# Interface mutations in a nanobody designed against a bacterial GIY-YIG domain-containing protein

The starting design is a nanobody for which the model finds no reliable placement on its target, a bacterial GIY-YIG domain-containing protein. All structures and outcomes here are predicted rather than measured, and real binding may differ.

Target sequence: MKEGYVYILANSKRTVLYTGVTSDLLQRVFDHKKGQGCEFSKKYNTYYLMYYDIHQTMYEAITREKQIKKWNREWKVNLIRSINPTMKDFWNEILPDGRMHF

Starting nanobody: EVQLLESGGGEVQPGGSLRLSCAASGFTLSDYFMSWYRQAPGKQREWVSTITTSGRTLYAESVKGRFTISRDNAKNTLYLQMSSLRAEDTAVYYCARKSSSGGVGLPEGVDVWGQGTLVTVKP

The two are predicted to dock like this:
């Protein structure tokens, strides 16, 4: 059984949001930052990790991701701010070395 | 019958330590995300910590570095080791089993609650 991650990325100004799902959050966010994630992220430079959550299965994560994708911007920002009030990039919190314990 | 039974609450001085226990019955604890929540008087129940099925641990920012969640699969028991306790940690602490549809951090994903155990940090 594989855990699933739901995440939200933003551009540098936090004006554009991208919602995604993955079984490997670290690798997936790294791919986005390298411009190898998806066409949307490459076009709009959504490289900064604003939010993530962990679900027991990929099915539950995909279900949640589809739900969030239908939300307006205000609802997505409220979700982000519930765990990330300053809208900082969480990338360093998910890295595997000591600066990144997650 | 599925049950969660917390114990280990009590009074403690600021800066002190306390270990909470949650005995699970009727299910295998390691098959679920297991969480601690707390509720101070007049406040909403808030998430404290979660241990995932794979053993990954997650903490609310307010407790990170002071609290440690763990489990003993042989005893089917969840633990919360609390240290450097502060007055604002005073609350009823609840053990919780997360449903398969719930993410961490929000109480709507809980399908089993314990009865709670009171932790009081003296001013």
């Amino acid at each position: 059984m594989k855990e699933g991650y739901v995440y939200i990325l933003a551009n540098s100004k936090r004006t554009v949001l991208y919602t995604g799902v993955t079984s490997d959050l670290l690798q997936r966010v790294f791919d986005h930052k390298k411009g190898q994630g998806c066409e949307f992220s490459k076009k709009y430079n959504t490289y900064y990790l604003m939010y993530y959550d962990i679900h027991q299965t990929m099915y539950e994560a995909i279900t949640r991701e589809k739900q969030i994708k239908k939300w307006n911007r205000e609802w997505k920002v409220n979700l982000i701010r519930s765990i990330n009030p300053t809208m900082k990039d969480f990338w360093n919190e998910i890295l595997p070395d000591g600066r990144m314990h997650f | 019958e599925v049950q969660l039974l917390e114990s280990g609450g009590g009074e403690v001085q600021p800066g002190g330590s306390l270990r909470l226990s949650c005995a699970a019955s009727g299910f295998t604890l390691s098959d679920y995300f297991m969480s601690w929540y707390r509720q101070a008087p007049g406040k909403q129940r808030e998430w404290v910590s979660t241990i995932t099925t794979s053993g990954r641990t997650l903490y609310a920012e307010s407790v990170k570095g002071r609290f440690t969640i763990s489990r003993d699969n042989a005893k089917n028991t969840l633990y919360l080791q609390m240290s450097s306790l502060r007055a604002e940690d005073t609350a009823v602490y609840y053990c919780a089993r997360k449903s398969s549809s719930g993410g961490v951090g929000l109480p709507e994903g809980v399908d089993v609650w314990g009865q709670g155990t009171l932790v009081t940090v003296k001013p």

Residues are numbered sequentially along each chain, not by an antibody scheme, and belong to the nanobody unless assigned to the target. Each variant is compared with the baseline, the best design up to that point.

## The CDR loops

When Tyr59 to Arg, Gly105 to Arg and Leu106 to Gly are introduced into the starting design, predicted binding improves. The nanobody now takes a defined position, with Arg105 in CDR3 hydrogen bonding to the backbone of target Tyr52 and lying against target Asp53 and Ile83. Arg59 in CDR2 and Gly106 make no consistent contact, which suggests, without proving, that Arg105 matters most. All three mutations enter the baseline.

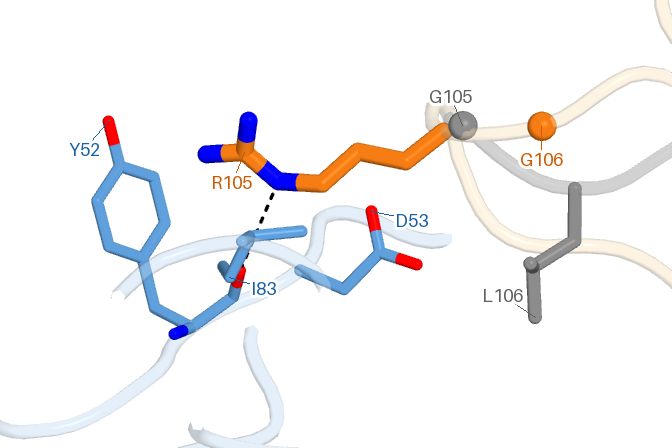
Gly105 to Arg and Leu106 to Gly, with old side chains in gray, new ones in orange and target Tyr52, Asp53 and Ile83 in blue. Each close-up shows one of several predicted models, with close polar atoms joined by dashes; a bond that most other predictions lack is treated as absent in the text.

After Tyr32 to Phe, Ser54 to Tyr and Arg56 to Phe, the nanobody is predicted to hold the target more loosely, and its placement becomes uncertain. Tyr32 in CDR1 has no stable contact to lose. In the baseline's CDR2, however, Ser54 hydrogen bonds to target Glu3, while Arg56 forms a salt bridge with that glutamate and a hydrogen bond to target Tyr5. Aromatic rings probably suit this acidic spot poorly.

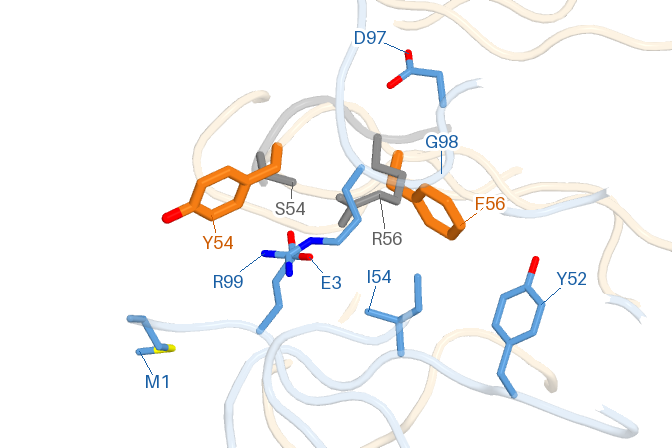
Arg56 to Phe and Ser54 to Tyr, with target residues including Glu3, Tyr52 and Ile54.

With Phe33 to Gly, Ser54 to Val and Arg56 to Phe included, the nanobody is expected to fall far short of the baseline. No dependable pose remains. Glycine removes the CDR1 ring that rests on target Glu3, Ile54, His55 and Gln56, and neither new CDR2 side chain can hydrogen bond to the glutamate.

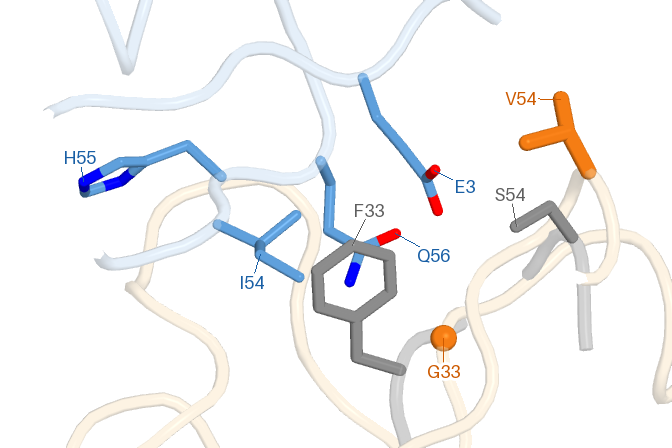
Phe33 to Gly and Ser54 to Val, beside target Glu3, Ile54, His55 and Gln56.

## Along the target strand from Tyr52 to His55

Leu58 to Ser, Lys98 to Ser and Val104 to Phe together leave predicted binding about unchanged. Ser58 only grazes target Ile54, where leucine covers both it and target Tyr52. In CDR3, Ser98 loses a backbone hydrogen bond to target Gln56, and Phe104 keeps one to target Asp53 but leaves target Ile54. New hydrogen bonds from framework Glu61 and Lys64 to target Glu93 and Asn92 may offset the losses. The mutations are not kept.

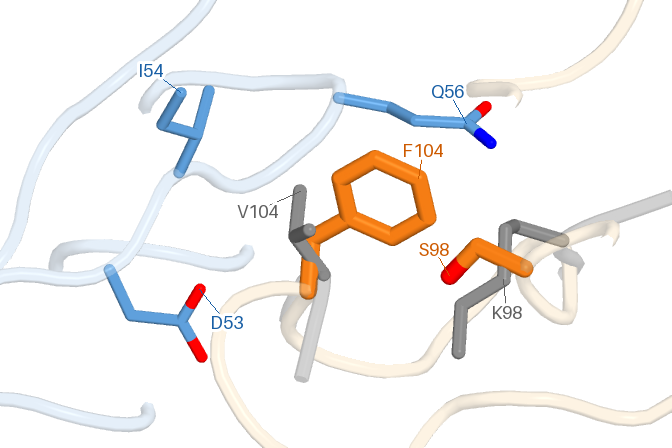
Val104 to Phe and Lys98 to Ser, with target Asp53, Ile54 and Gln56.

In the variant with Val104 to Ile, Arg105 to Leu and Gly106 to Leu, modelled recognition of the target is poorer, with no clear binding position. In the baseline, Val104 and Arg105 hydrogen bond along the target strand. Leucine cannot reproduce the arginine's side-chain bond, and the added bulk on either side may disturb the loop.

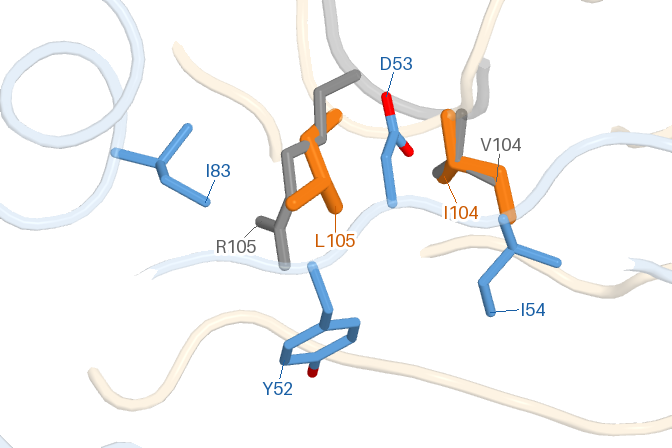
Arg105 to Leu and Val104 to Ile, near target Tyr52, Asp53, Ile54 and Ile83.

Set against the baseline, the variant with Leu58 to Phe and Lys98 to Thr is predicted to bind far more tightly. Phe58 lies on target Tyr5 and Ile54 instead of Tyr52 and Ile54, while Thr98 gives up the backbone bond to target Gln56 and only brushes it. Glu61 and Lys64 gain hydrogen bonds to target Glu93 and Asn92, although some to target Glu3 and Ile54 disappear. These mixed changes do not readily explain so large a gain. Both mutations are carried forward.

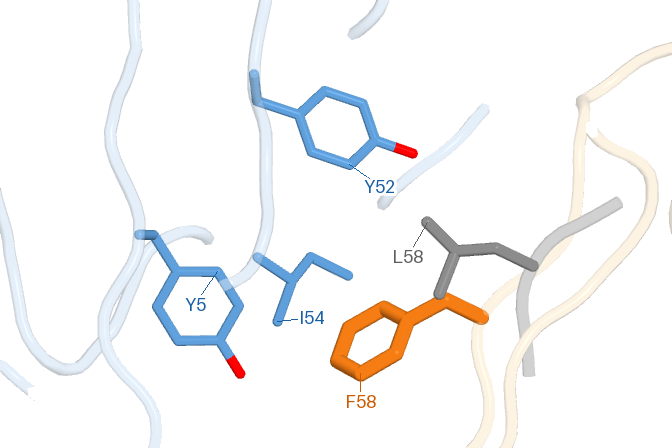
Leu58 to Phe, with target Tyr5, Tyr52 and Ile54.

## CDR3 and the surface around target Ile83

When Thr98 to Lys and Arg105 to Gly are introduced, predicted binding declines sharply and the pose becomes unreliable. In the updated baseline, Arg105 hydrogen bonds to target Tyr52 and Asp53, rests on both and on target Ile83, and forms a salt bridge with target Glu93. Glycine has no side chain to fill this site, though restoring Lys98 may also contribute.

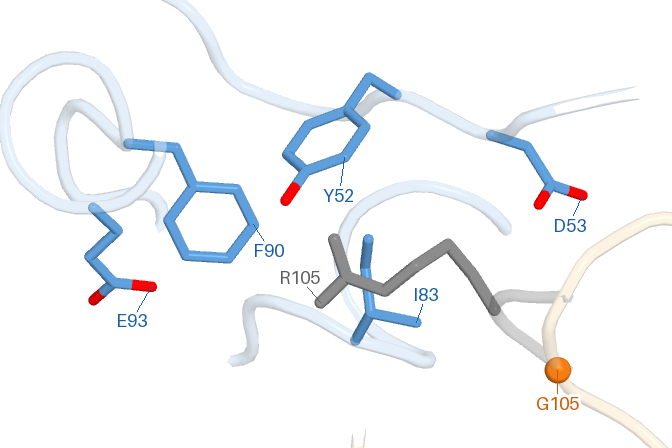
Arg105 to Gly, with target Tyr52, Asp53, Ile83, Phe90 and Glu93.

After Phe33 to His and Arg105 to Trp, the computed hold on the target is much looser. His33 keeps most of the phenylalanine's packing and hydrogen bonds to the backbone of target His55. Trp105 covers the same surface as arginine and still forms hydrogen bonds, but lacks the salt bridge to target Glu93. The lost charge is a plausible cause, as is the more polar ring at position 33.

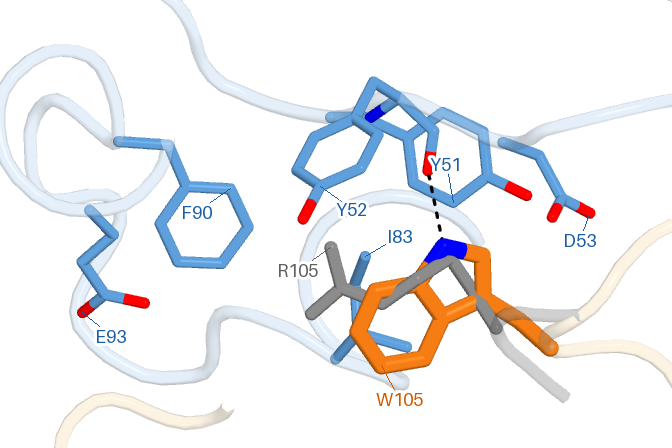
Arg105 to Trp, among target residues including Tyr52, Asp53, Ile83 and Glu93.

As long as it carries Val104 to Pro and Arg105 to Phe, the nanobody is expected to underperform the baseline by a wide margin. The model cannot place it with confidence. Proline restricts the backbone and lacks an amide hydrogen, which may disrupt the bond from position 104 to target Asp53, and phenylalanine offers no charge to target Glu93.

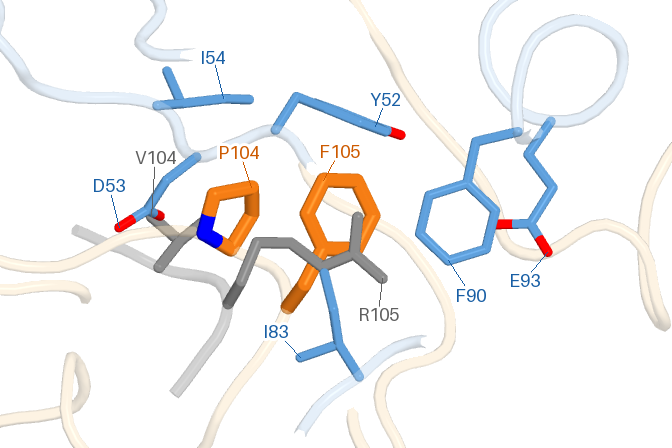
Arg105 to Phe and Val104 to Pro, with target residues including Asp53, Ile54, Ile83 and Glu93.

## The target's amino terminus and the neighboring strand

Asp31 to Gln and Ser54 to His make the nanobody, by prediction, neither appreciably tighter nor looser as a binder. Position 31 in CDR1 skims target Gln56 with either side chain. Ser54 has only marginal contact with target Glu3 in this baseline, so little seems to be lost when histidine bonds to the backbone of target Met1 instead. The baseline is unchanged.

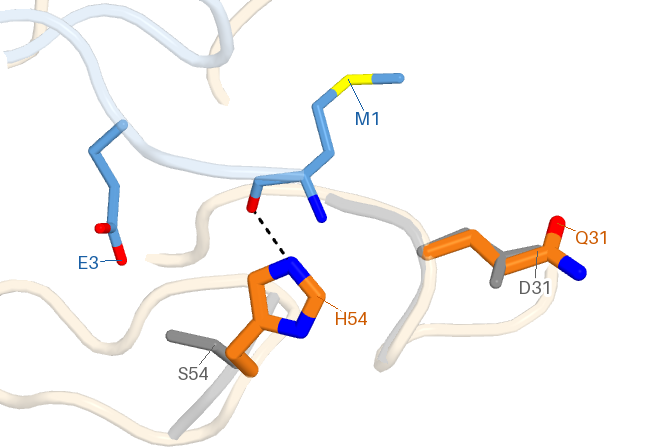
Ser54 to His and Asp31 to Gln, with target Met1 and Glu3.

In the variant with Val104 to Gln and Arg105 to Met, predicted recognition is far poorer and no settled pose emerges. Glutamine puts a polar group where valine lies on target Ile54. Methionine is long and flexible like arginine, but cannot replace its salt bridge.

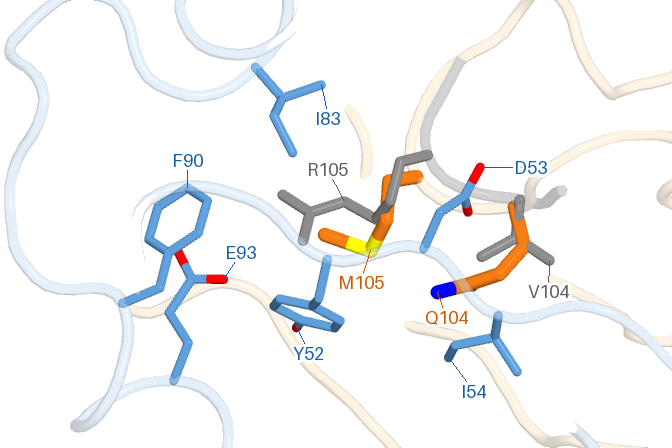
Arg105 to Met and Val104 to Gln, with target residues including Tyr52, Asp53, Ile54 and Glu93.

Compared with the baseline, the Phe58 to Leu variant is predicted to bind more tightly, and it becomes the new baseline. Leucine meets the same target residues, Tyr5 and Ile54, while the backbones of Ser54 and Ser101 gain hydrogen bonds to target Glu3 and His55, respectively. The smaller side chain may let the loops settle closer. This reversal leaves only Lys98 to Thr from the earlier pair, so the large gain traces to Thr98, although its contacts do not show why.

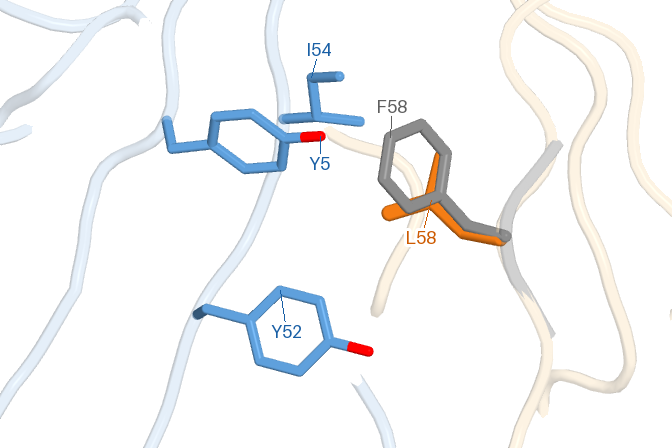
Phe58 to Leu, with target Tyr5, Tyr52 and Ile54.

## The acidic target residues Glu3, Glu93 and Asp97

When Ser54 to Arg, Arg59 to Tyr and Arg105 to Glu are introduced, predicted binding declines steeply and the nanobody loses its defined position. The mutations remove the serine that bonds to target Glu3 and the Arg59 charge that now pairs with target Asp97. They also put a negative charge at the position facing target Asp53 and Glu93, where repulsion is likely.

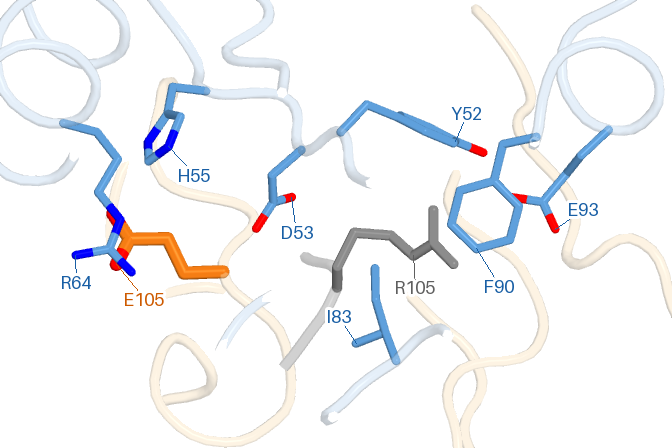
Arg105 to Glu, with the variant laid onto the earlier design's pose, near target residues including Tyr52, Asp53, Ile83 and Glu93.

After Arg56 to Lys, Arg59 to Tyr and Arg105 to Phe, the nanobody is modelled to hold on far more loosely. Phe105 preserves the packing and backbone bond of arginine, but the salt bridges to target Glu3, Asp97 and Glu93 vanish, as does one between Glu61 and target Lys88. Lys56 makes only glancing contact despite its positive charge. Packing alone appears insufficient on this acidic surface.

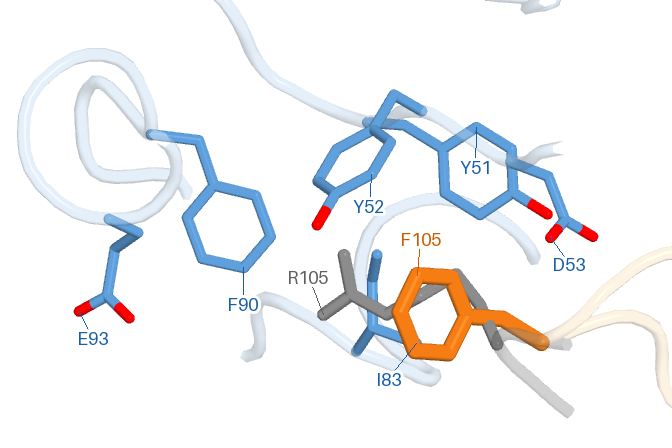
Arg105 to Phe, with target Tyr51, Tyr52, Asp53, Ile83, Phe90 and Glu93.

With Arg59 to Tyr and Thr98 to Ala included, the nanobody is expected to underperform the baseline. Tyr59 exchanges the salt bridge with target Asp97 for faint contact with target Tyr52 and Glu93. Neither residue at position 98 consistently touches the target, but nearby Gly102 loses its backbone bond to target His55. Either mutation could be responsible.

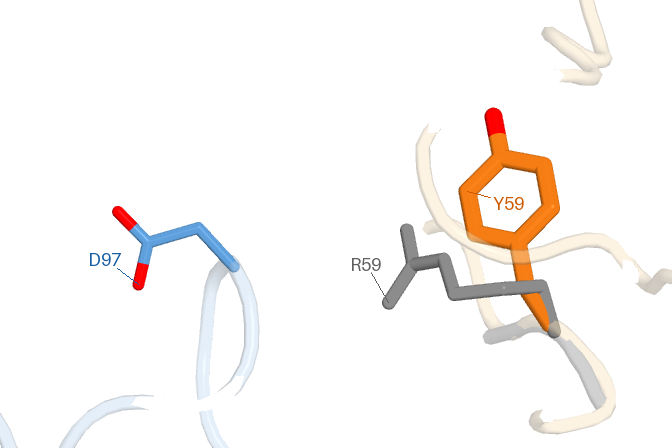
Arg59 to Tyr, with target Asp97.

Arg56 to Tyr and Leu58 to His are predicted to make the nanobody a looser binder. His58 retains the packing on target Tyr5 and Ile54 and adds a hydrogen bond to target Glu3. That apparently fails to compensate for losing the Arg56 salt bridge and the Ser54 bonds to the same glutamate, along with the Ser101 bond to target His55.

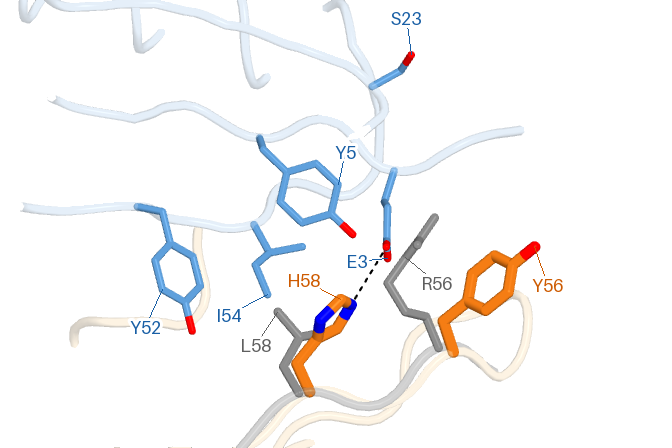
Leu58 to His and Arg56 to Tyr, with target Glu3, Tyr5, Ser23, Tyr52 and Ile54.

In the variant with Thr52 to Val, Ser54 to Gln and Ser99 to Lys, computed recognition is poorer. Thr52 and Ser54 both hydrogen bond to target Glu3, whereas valine, which lacks the hydroxyl, and the longer glutamine scarcely engage it. Lys99 gains a backbone bond to target Gln56, but Ser101 and Gly102 lose theirs to target His55.

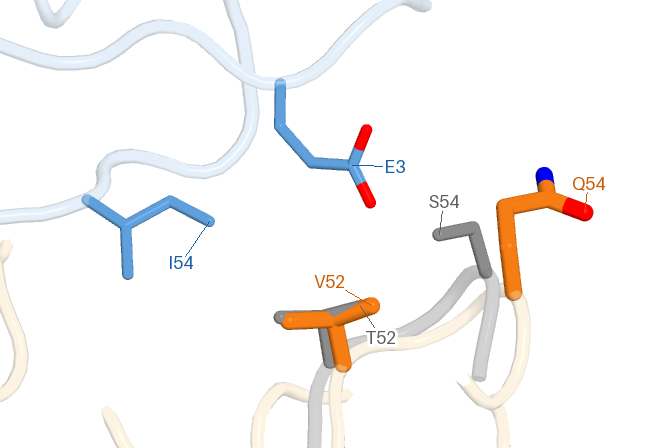
Thr52 to Val and Ser54 to Gln, with target Glu3 and Ile54.

## The whole interface

The best design overall carries Tyr59 to Arg, Lys98 to Thr, Gly105 to Arg and Leu106 to Gly. It is predicted to bind far better than the starting design, with a confidently modelled interface.

Final nanobody: EVQLLESGGGEVQPGGSLRLSCAASGFTLSDYFMSWYRQAPGKQREWVSTITTSGRTLRAESVKGRFTISRDNAKNTLYLQMSSLRAEDTAVYYCARTSSSGGVRGPEGVDVWGQGTLVTVKP

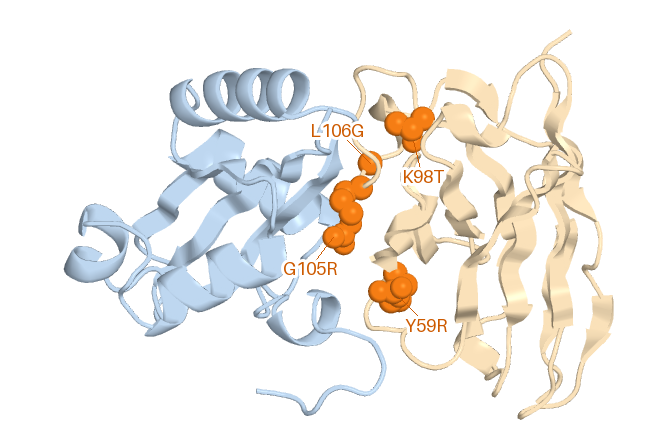
The final complex, with the target in pale blue, the nanobody in pale orange and side chains that differ from the start as orange spheres.

The predictions favor positive charges facing the target's acidic residues: Arg56 at target Glu3, Arg59 at target Asp97 and Arg105 at target Glu93. Arg105 combines charge, packing and hydrogen bonding, and every variant replacing it fares worse, though always alongside other mutations. The small hydroxyl residues Thr52 and Ser54 complete the site around target Glu3, with histidine tolerated at position 54 in one variant.

Around target Ile54, the favored side chains are hydrophobic: Phe33, Val104 and Leu58, which outperforms phenylalanine. The CDR3 backbone bonds to target Asp53 and His55, while framework Glu61 and Lys64 extend the interface toward target Lys88 and Asn92. Threonine is strongly preferred to lysine at position 98, perhaps through an effect on loop shape. The predictions disfavor combinations that trade the interface arginines for neutral or acidic residues, remove the Phe33 ring or strip target Glu3 of its polar partners.